# Designing a minibinder for a Cytophagales RNA-binding protein

Target, an RNA-binding protein from Cytophagales: MSYSARNTKSIPMKDAFESFLKVYNLKSKFNETYLVAYWERIMGASIAKRTEKIYIKSGVLFIRLNSAPLSQELLLAKTKLIQLLNTEIGEQVINDVVFI

Starting binder: SVNLSPDIHQEPDVRAMLSMLKTLLTASPARKRRILRRMARMVKKDPDLLVKTEEVLERMISGEIEVDLEDAEDDQ

Backbone model:
Amino acid sequence: MSYSARNTKSIPMKDAFESFLKVYNLKSKFNETYLVAYWERIMGASIAKRTEKIYIKSGVLFIRLNSAPLSQELLLAKTKLIQLLNTEIGEQVINDVVFI
Amino acid sequence: SVNLSPDIHQEPDVRAMLSMLKTLLTASPARKRRILRRMARMVKKDPDLLVKTEEVLERMISGEIEVDLEDAEDDQ
């Protein structure tokens, strides 16, 4: 069936995308870009604008903010932040958060 | 910030990524290598393409959207 053929191609295209990430060692970069998307959605534009850099290394989310009061607020809510981010991602990617 | 609106599949660079993925399914090994290098160059210039492409692929798999794609050129 014609529309079945298109749906059939979508799954192989997803597999090709995953292979592309693997071949070019882009999984870490993918997780970072995914996190930027979820960070803004969860935290809102105001917090995202104050976020100078985020990245993931070995399951740890590193966050640089340009606001010390905001950093303290998020540090106090670290456990809830981790839970919210992993829930939005749909898998356990973040194990800890460090403010730098 | 990354825009994950319902219409991201219409963005030219997202469409280009999808077309290259489609072409990879049938490409010769040499053509695959050239297409993969092009994809890597595009992602280096705009890493947000990674999450946008994944999101659109999930929408296509779920049947939320249909995307009509042309075969990709080897060297863009």

All structures and binding effects described here are predicted by computation, and none has been measured.

## 1. A40→L and I61→V

Together, A40→L and I61→V are predicted to be strongly deleterious. In helix 2, L40 keeps alanine's contact with target Y24 and adds F20, while V61 in helix 3 still meets target S10, I11 and K14. Binder P47 and L50 lose target K29, hinting at a shifted fit for which neither substitution can be singled out. The starting design remains the template.

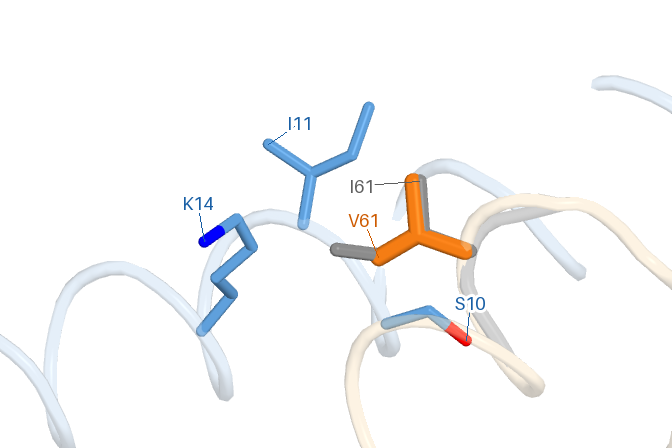
I61→V beside target S10, I11 and K14, with the old binder overlaid on the new pose (old side chain gray, new orange, target blue). Dashes in these pictures mark polar contacts in a single prediction; the text counts only contacts that most of the models share.

## 2. S62→A

With S62→A, predicted affinity rises. Neither residue at this helix 3 position touches the target consistently, so contacts do not explain the gain, though alanine's greater helix propensity may contribute. This candidate becomes the template.

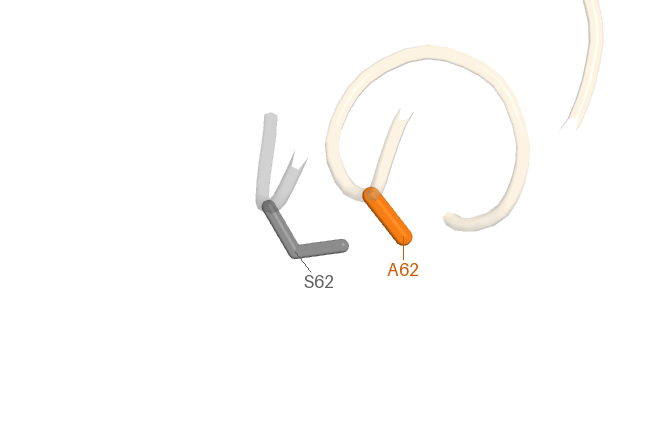
S62→A, with no target residue near enough to show.

## 3. L36→Q and E54→W

The candidate carrying L36→Q and E54→W is a better predicted binder. In helix 3, E54 forms a salt bridge with target K14 and touches F17 and F30. Tryptophan gives up the bridge but lies against all of these and reaches E18, Y34 and Y38. In helix 2, Q36 keeps target F20 and, in this model, loses Y24. A large ring plausibly suits the aromatic surface under position 54, but its effect is not isolated. Both substitutions enter the template.

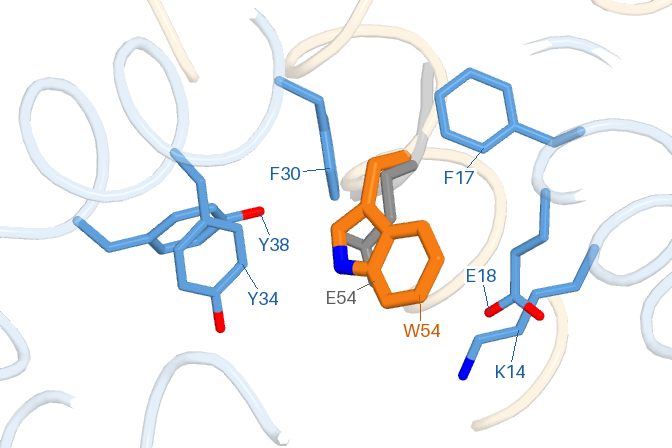
E54→W among target K14, F17, E18, F30, Y34 and Y38.

## 4. E55→A and E66→Q

Combining E55→A with E66→Q is predicted to be neutral. Alanine in helix 3 gives up a hydrogen bond to target Y38 and a salt bridge with R41, while loop position 66 loses only a glancing contact near target R6. These polar interactions may be worth little, perhaps because water competes for them. The template is unchanged.

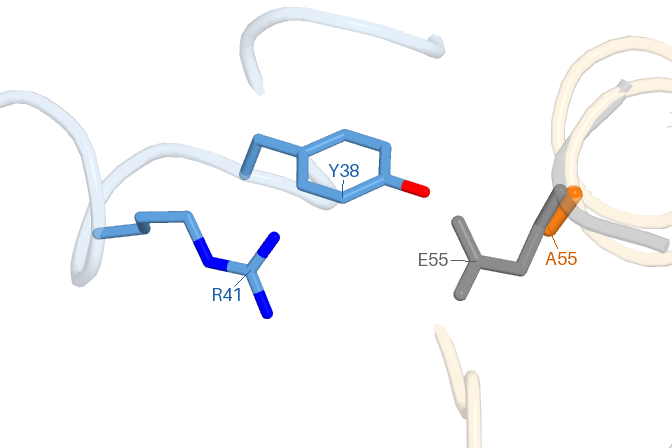
E55→A beside target Y38 and R41.

## 5. L24→N

Predicted affinity holds about level with L24→N. The helix 1 leucine rests on target A16, whereas asparagine finds no lasting partner, suggesting that this small hydrophobic contact is dispensable. The template keeps L24.

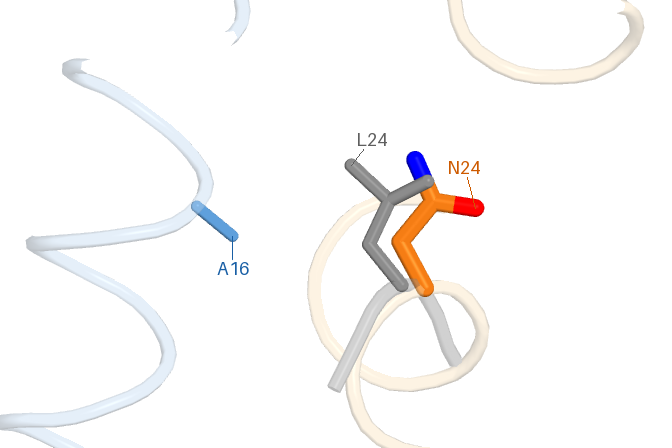
L24→N beside target A16.

## 6. V51→P

V51→P is predicted to boost binding. Proline retains valine's contacts with target T33 and A37 but no longer reaches Y38. Binder L50 also loses target L21, and binder R59 approaches the like-charged target R41, so the contacts offer no clear explanation. Proline is often tolerated near the start of a helix, and here it may help set the geometry of helix 3. P51 joins the template.

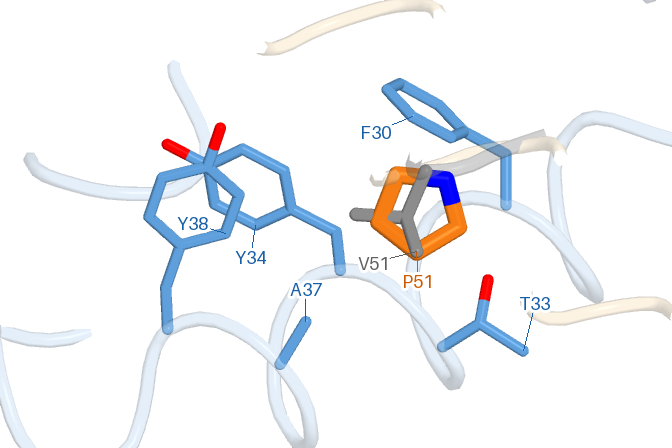
V51→P near target F30, T33, Y34, A37 and Y38.

## 7. A40→E

Predicted affinity falls sharply with A40→E, and the binder can no longer be placed reliably. Alanine sits against target F20 and Y24, where a carboxylate would probably shed water without finding a compensating charge. The template retains A40.

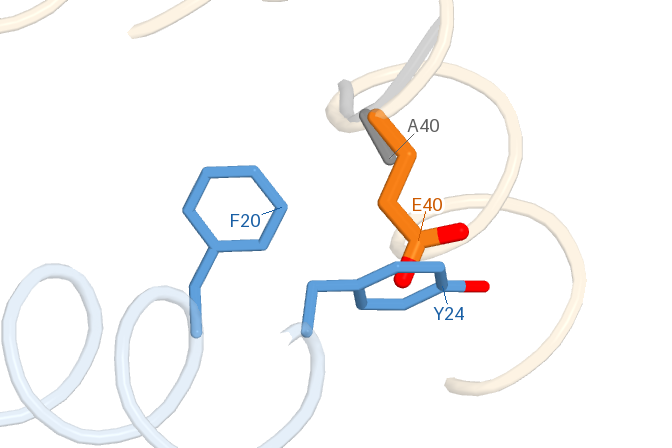
A40→E, overlaid on the template's pose, with target F20 and Y24.

## 8. D68→E

The substitution D68→E leaves predicted affinity essentially unchanged. Neither acidic side chain engages the target steadily from this loop, and a new contact between binder L69 and target M13 brings no evident benefit. The template stays as it is.

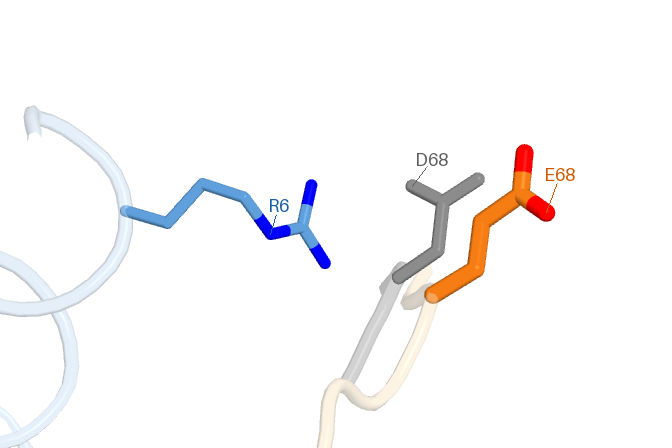
D68→E near target R6.

## 9. L50→Y

L50→Y makes a much poorer predicted binder, with no dependable model of the complex. From helix 3, leucine nestles against target F17, K29 and F30. Tyrosine's rigid ring may be too bulky here, and its hydroxyl may be costly to bury. L50 stays in the template.

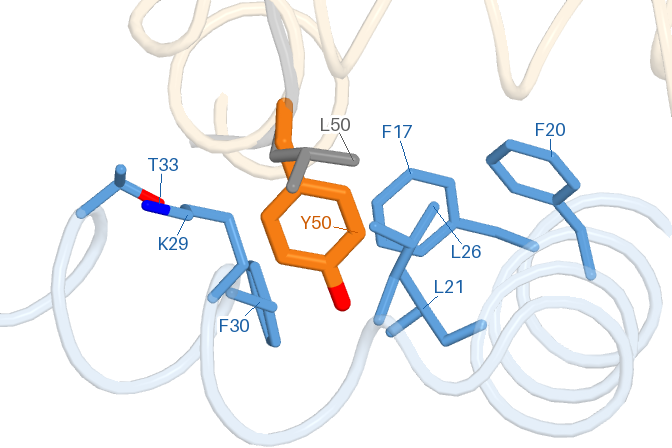
L50→Y, overlaid on the template's pose, among target F17, F20, L21, L26, K29, F30 and T33.

## 10. L50→F and T53→L

Predicted affinity is lower with L50→F and T53→L. F50 keeps target K29 and F30 and adds L21, L26 and T33, but leaves F17, which position 53 touches both before and after. Binder V43 loses target F20 and L26, and binder L24 loses A16, although binder R37 gains a backbone hydrogen bond to target Y24. Extra bulk in helix 3 may disturb neighboring packing, with either substitution potentially responsible. Neither is kept.

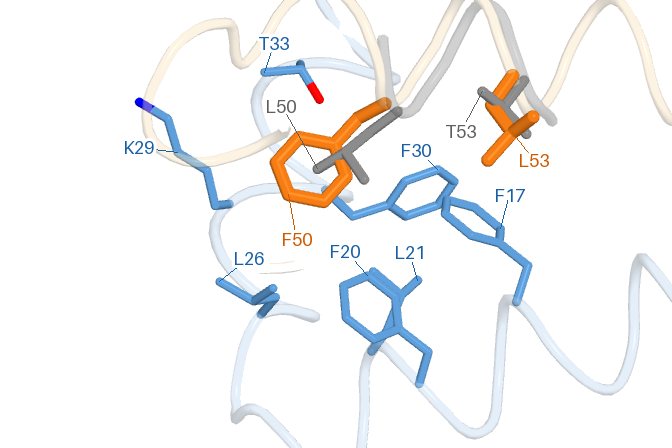
L50→F and T53→L with target F17, F20, L21, L26, K29, F30 and T33.

## 11. Q36→G and P47→Y

The pair Q36→G and P47→Y is predicted to diminish binding greatly, leaving the binding mode unresolved. In the current template, Q36 lies against target F20 and Y24, and P47 against K29. Glycine removes a side chain and may loosen helix 2, while tyrosine replaces a compact, rigid residue early in helix 3. Either could be costly, and the template stands.

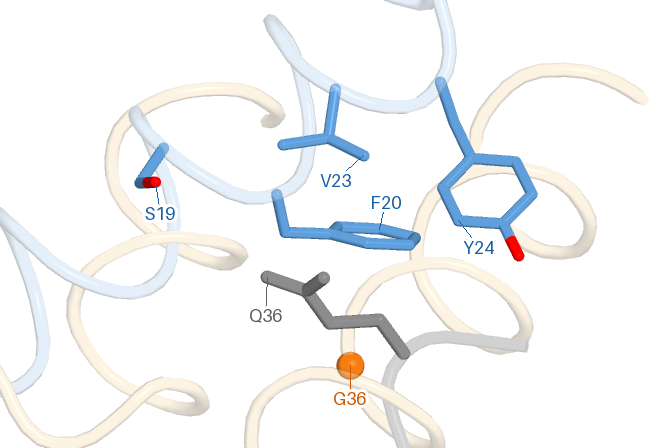
Q36→G, overlaid on the template's pose, near target S19, F20, V23 and Y24.

## 12. A40→L

On its own, A40→L is predicted to be neutral. Leucine keeps target F20 and Y24 and gains L26, but binder V43 loses L26 and binder P47 loses K29, an apparently even trade. This site therefore seems to object more to negative charge than to size. The result also casts suspicion on I61→V in candidate 1, although the template has changed since then. A40 is retained.

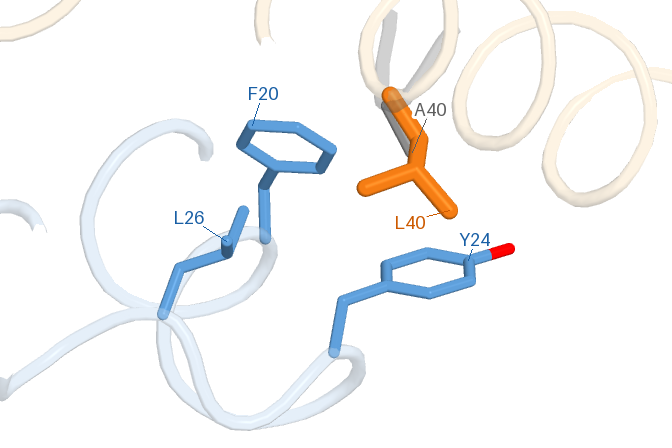
A40→L against target F20, Y24 and L26.

## 13. L25→I and E55→P

With L25→I and E55→P, predicted affinity drops steeply. I25 in helix 1 preserves the contacts with target P12 and M13, while P55 barely reaches Y38 and loses the bridge to R41. Candidate 4 tolerates similar losses at position 55, so a likelier cause is proline distorting the middle of helix 3. A cost from the β-branched isoleucine cannot be excluded. Neither substitution is carried forward.

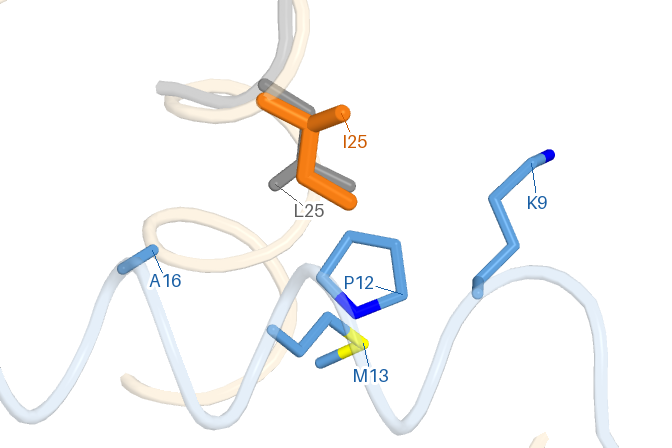
L25→I near target K9, P12, M13 and A16.

## 14. L24→E and L50→P

Introducing L24→E and L50→P is predicted to be highly deleterious, and no trustworthy complex emerges. The leucines they replace contact target A16 and target F17, K29 and F30, respectively. Because position 24 tolerates asparagine, suspicion falls on proline, which may underfill the L50 site or strain the helix. The added charge could also matter. The template is retained.

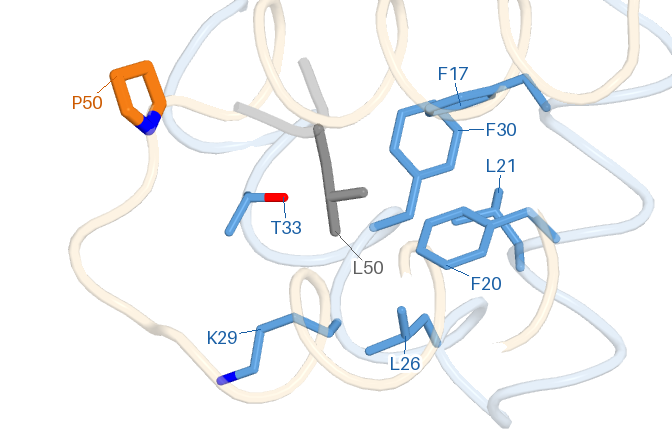
L50→P, overlaid on the template's pose, among target F17, F20, L21, L26, K29, F30 and T33.

## 15. L4→A

L4→A yields a poorer predicted binder. From the N-terminal loop, leucine covers target A37 and Y38, which alanine fails to contact steadily. The salt bridge from binder E55 to target R41 also disappears, suggesting that L4 helps secure this end of the interface. It remains in the template.

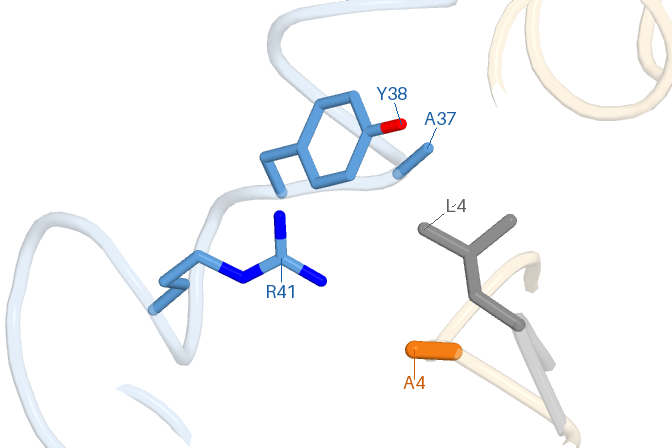
L4→A near target A37, Y38 and R41.

## 16. V2→A

V2→A has little effect on predicted affinity. Shortening this loop residue removes its contact with target A37, which appears to matter less than the packing of binder L4. The template keeps V2.

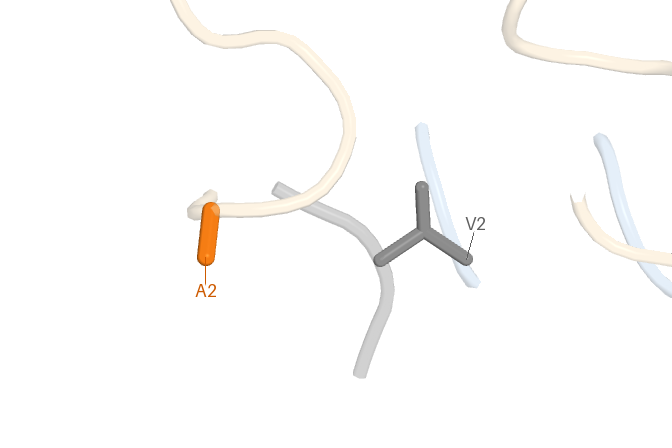
V2→A, with the old binder overlaid on the new pose and no target residue near enough to show.

## 17. G63→L

Predicted affinity is far lower with G63→L, and the binder's placement becomes uncertain. G63 makes no stable target contact, so lost packing cannot explain this. Just past helix 3, glycine may permit a backbone turn that leucine adopts poorly. The substitution is not kept.

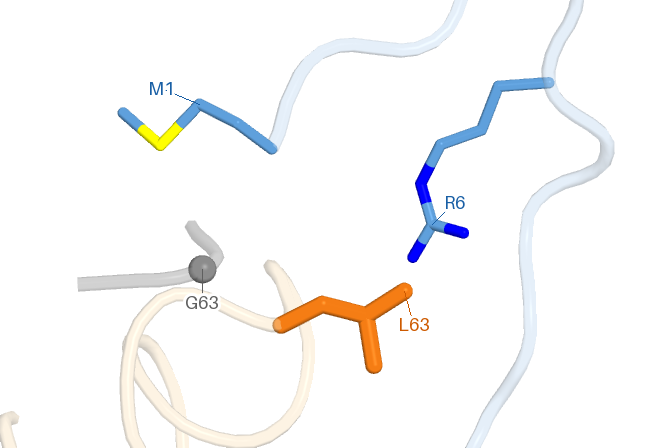
G63→L, overlaid on the template's pose, near target M1 and R6.

## The resulting design

The best design is candidate 6, which carries L36→Q, V51→P, E54→W and S62→A and is a far better predicted binder than the start.

Final sequence: SVNLSPDIHQEPDVRAMLSMLKTLLTASPARKRRIQRRMARMVKKDPDLLPKTWEVLERMIAGEIEVDLEDAEDDQ

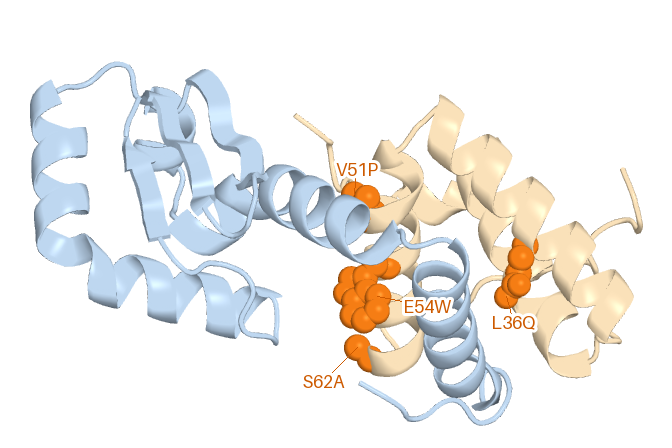
The final complex, with the target pale blue, the binder pale orange and the changed side chains as orange spheres.

## What the target wants

The predictions favor broad hydrophobic coverage of the target's helices. Binder L18, L21 and L25 gather around target M13, while Q36, M39, A40 and V43 cover F20. Position 40 accepts alanine or leucine, but not glutamate. Helix 3 supplies L50, T53, W54 and L57 against target F17, with E58 and I61 at K14. Leucine is preferred at 50, and a large aromatic looks suitable at 54, though it is tested only alongside Q36. Isoleucine is the safer choice at 61, and leucine at 4 covers target A37 and Y38.

Away from that core, the predictions favor proline at binder position 51, alanine at 62 and glycine at 63, probably for backbone reasons, while positions 2, 24, 66 and 68 tolerate the modest changes tried. They argue against negative charge beside target F20 and Y24, aromatic bulk at binder position 50 and, less certainly, proline at 50 or 55.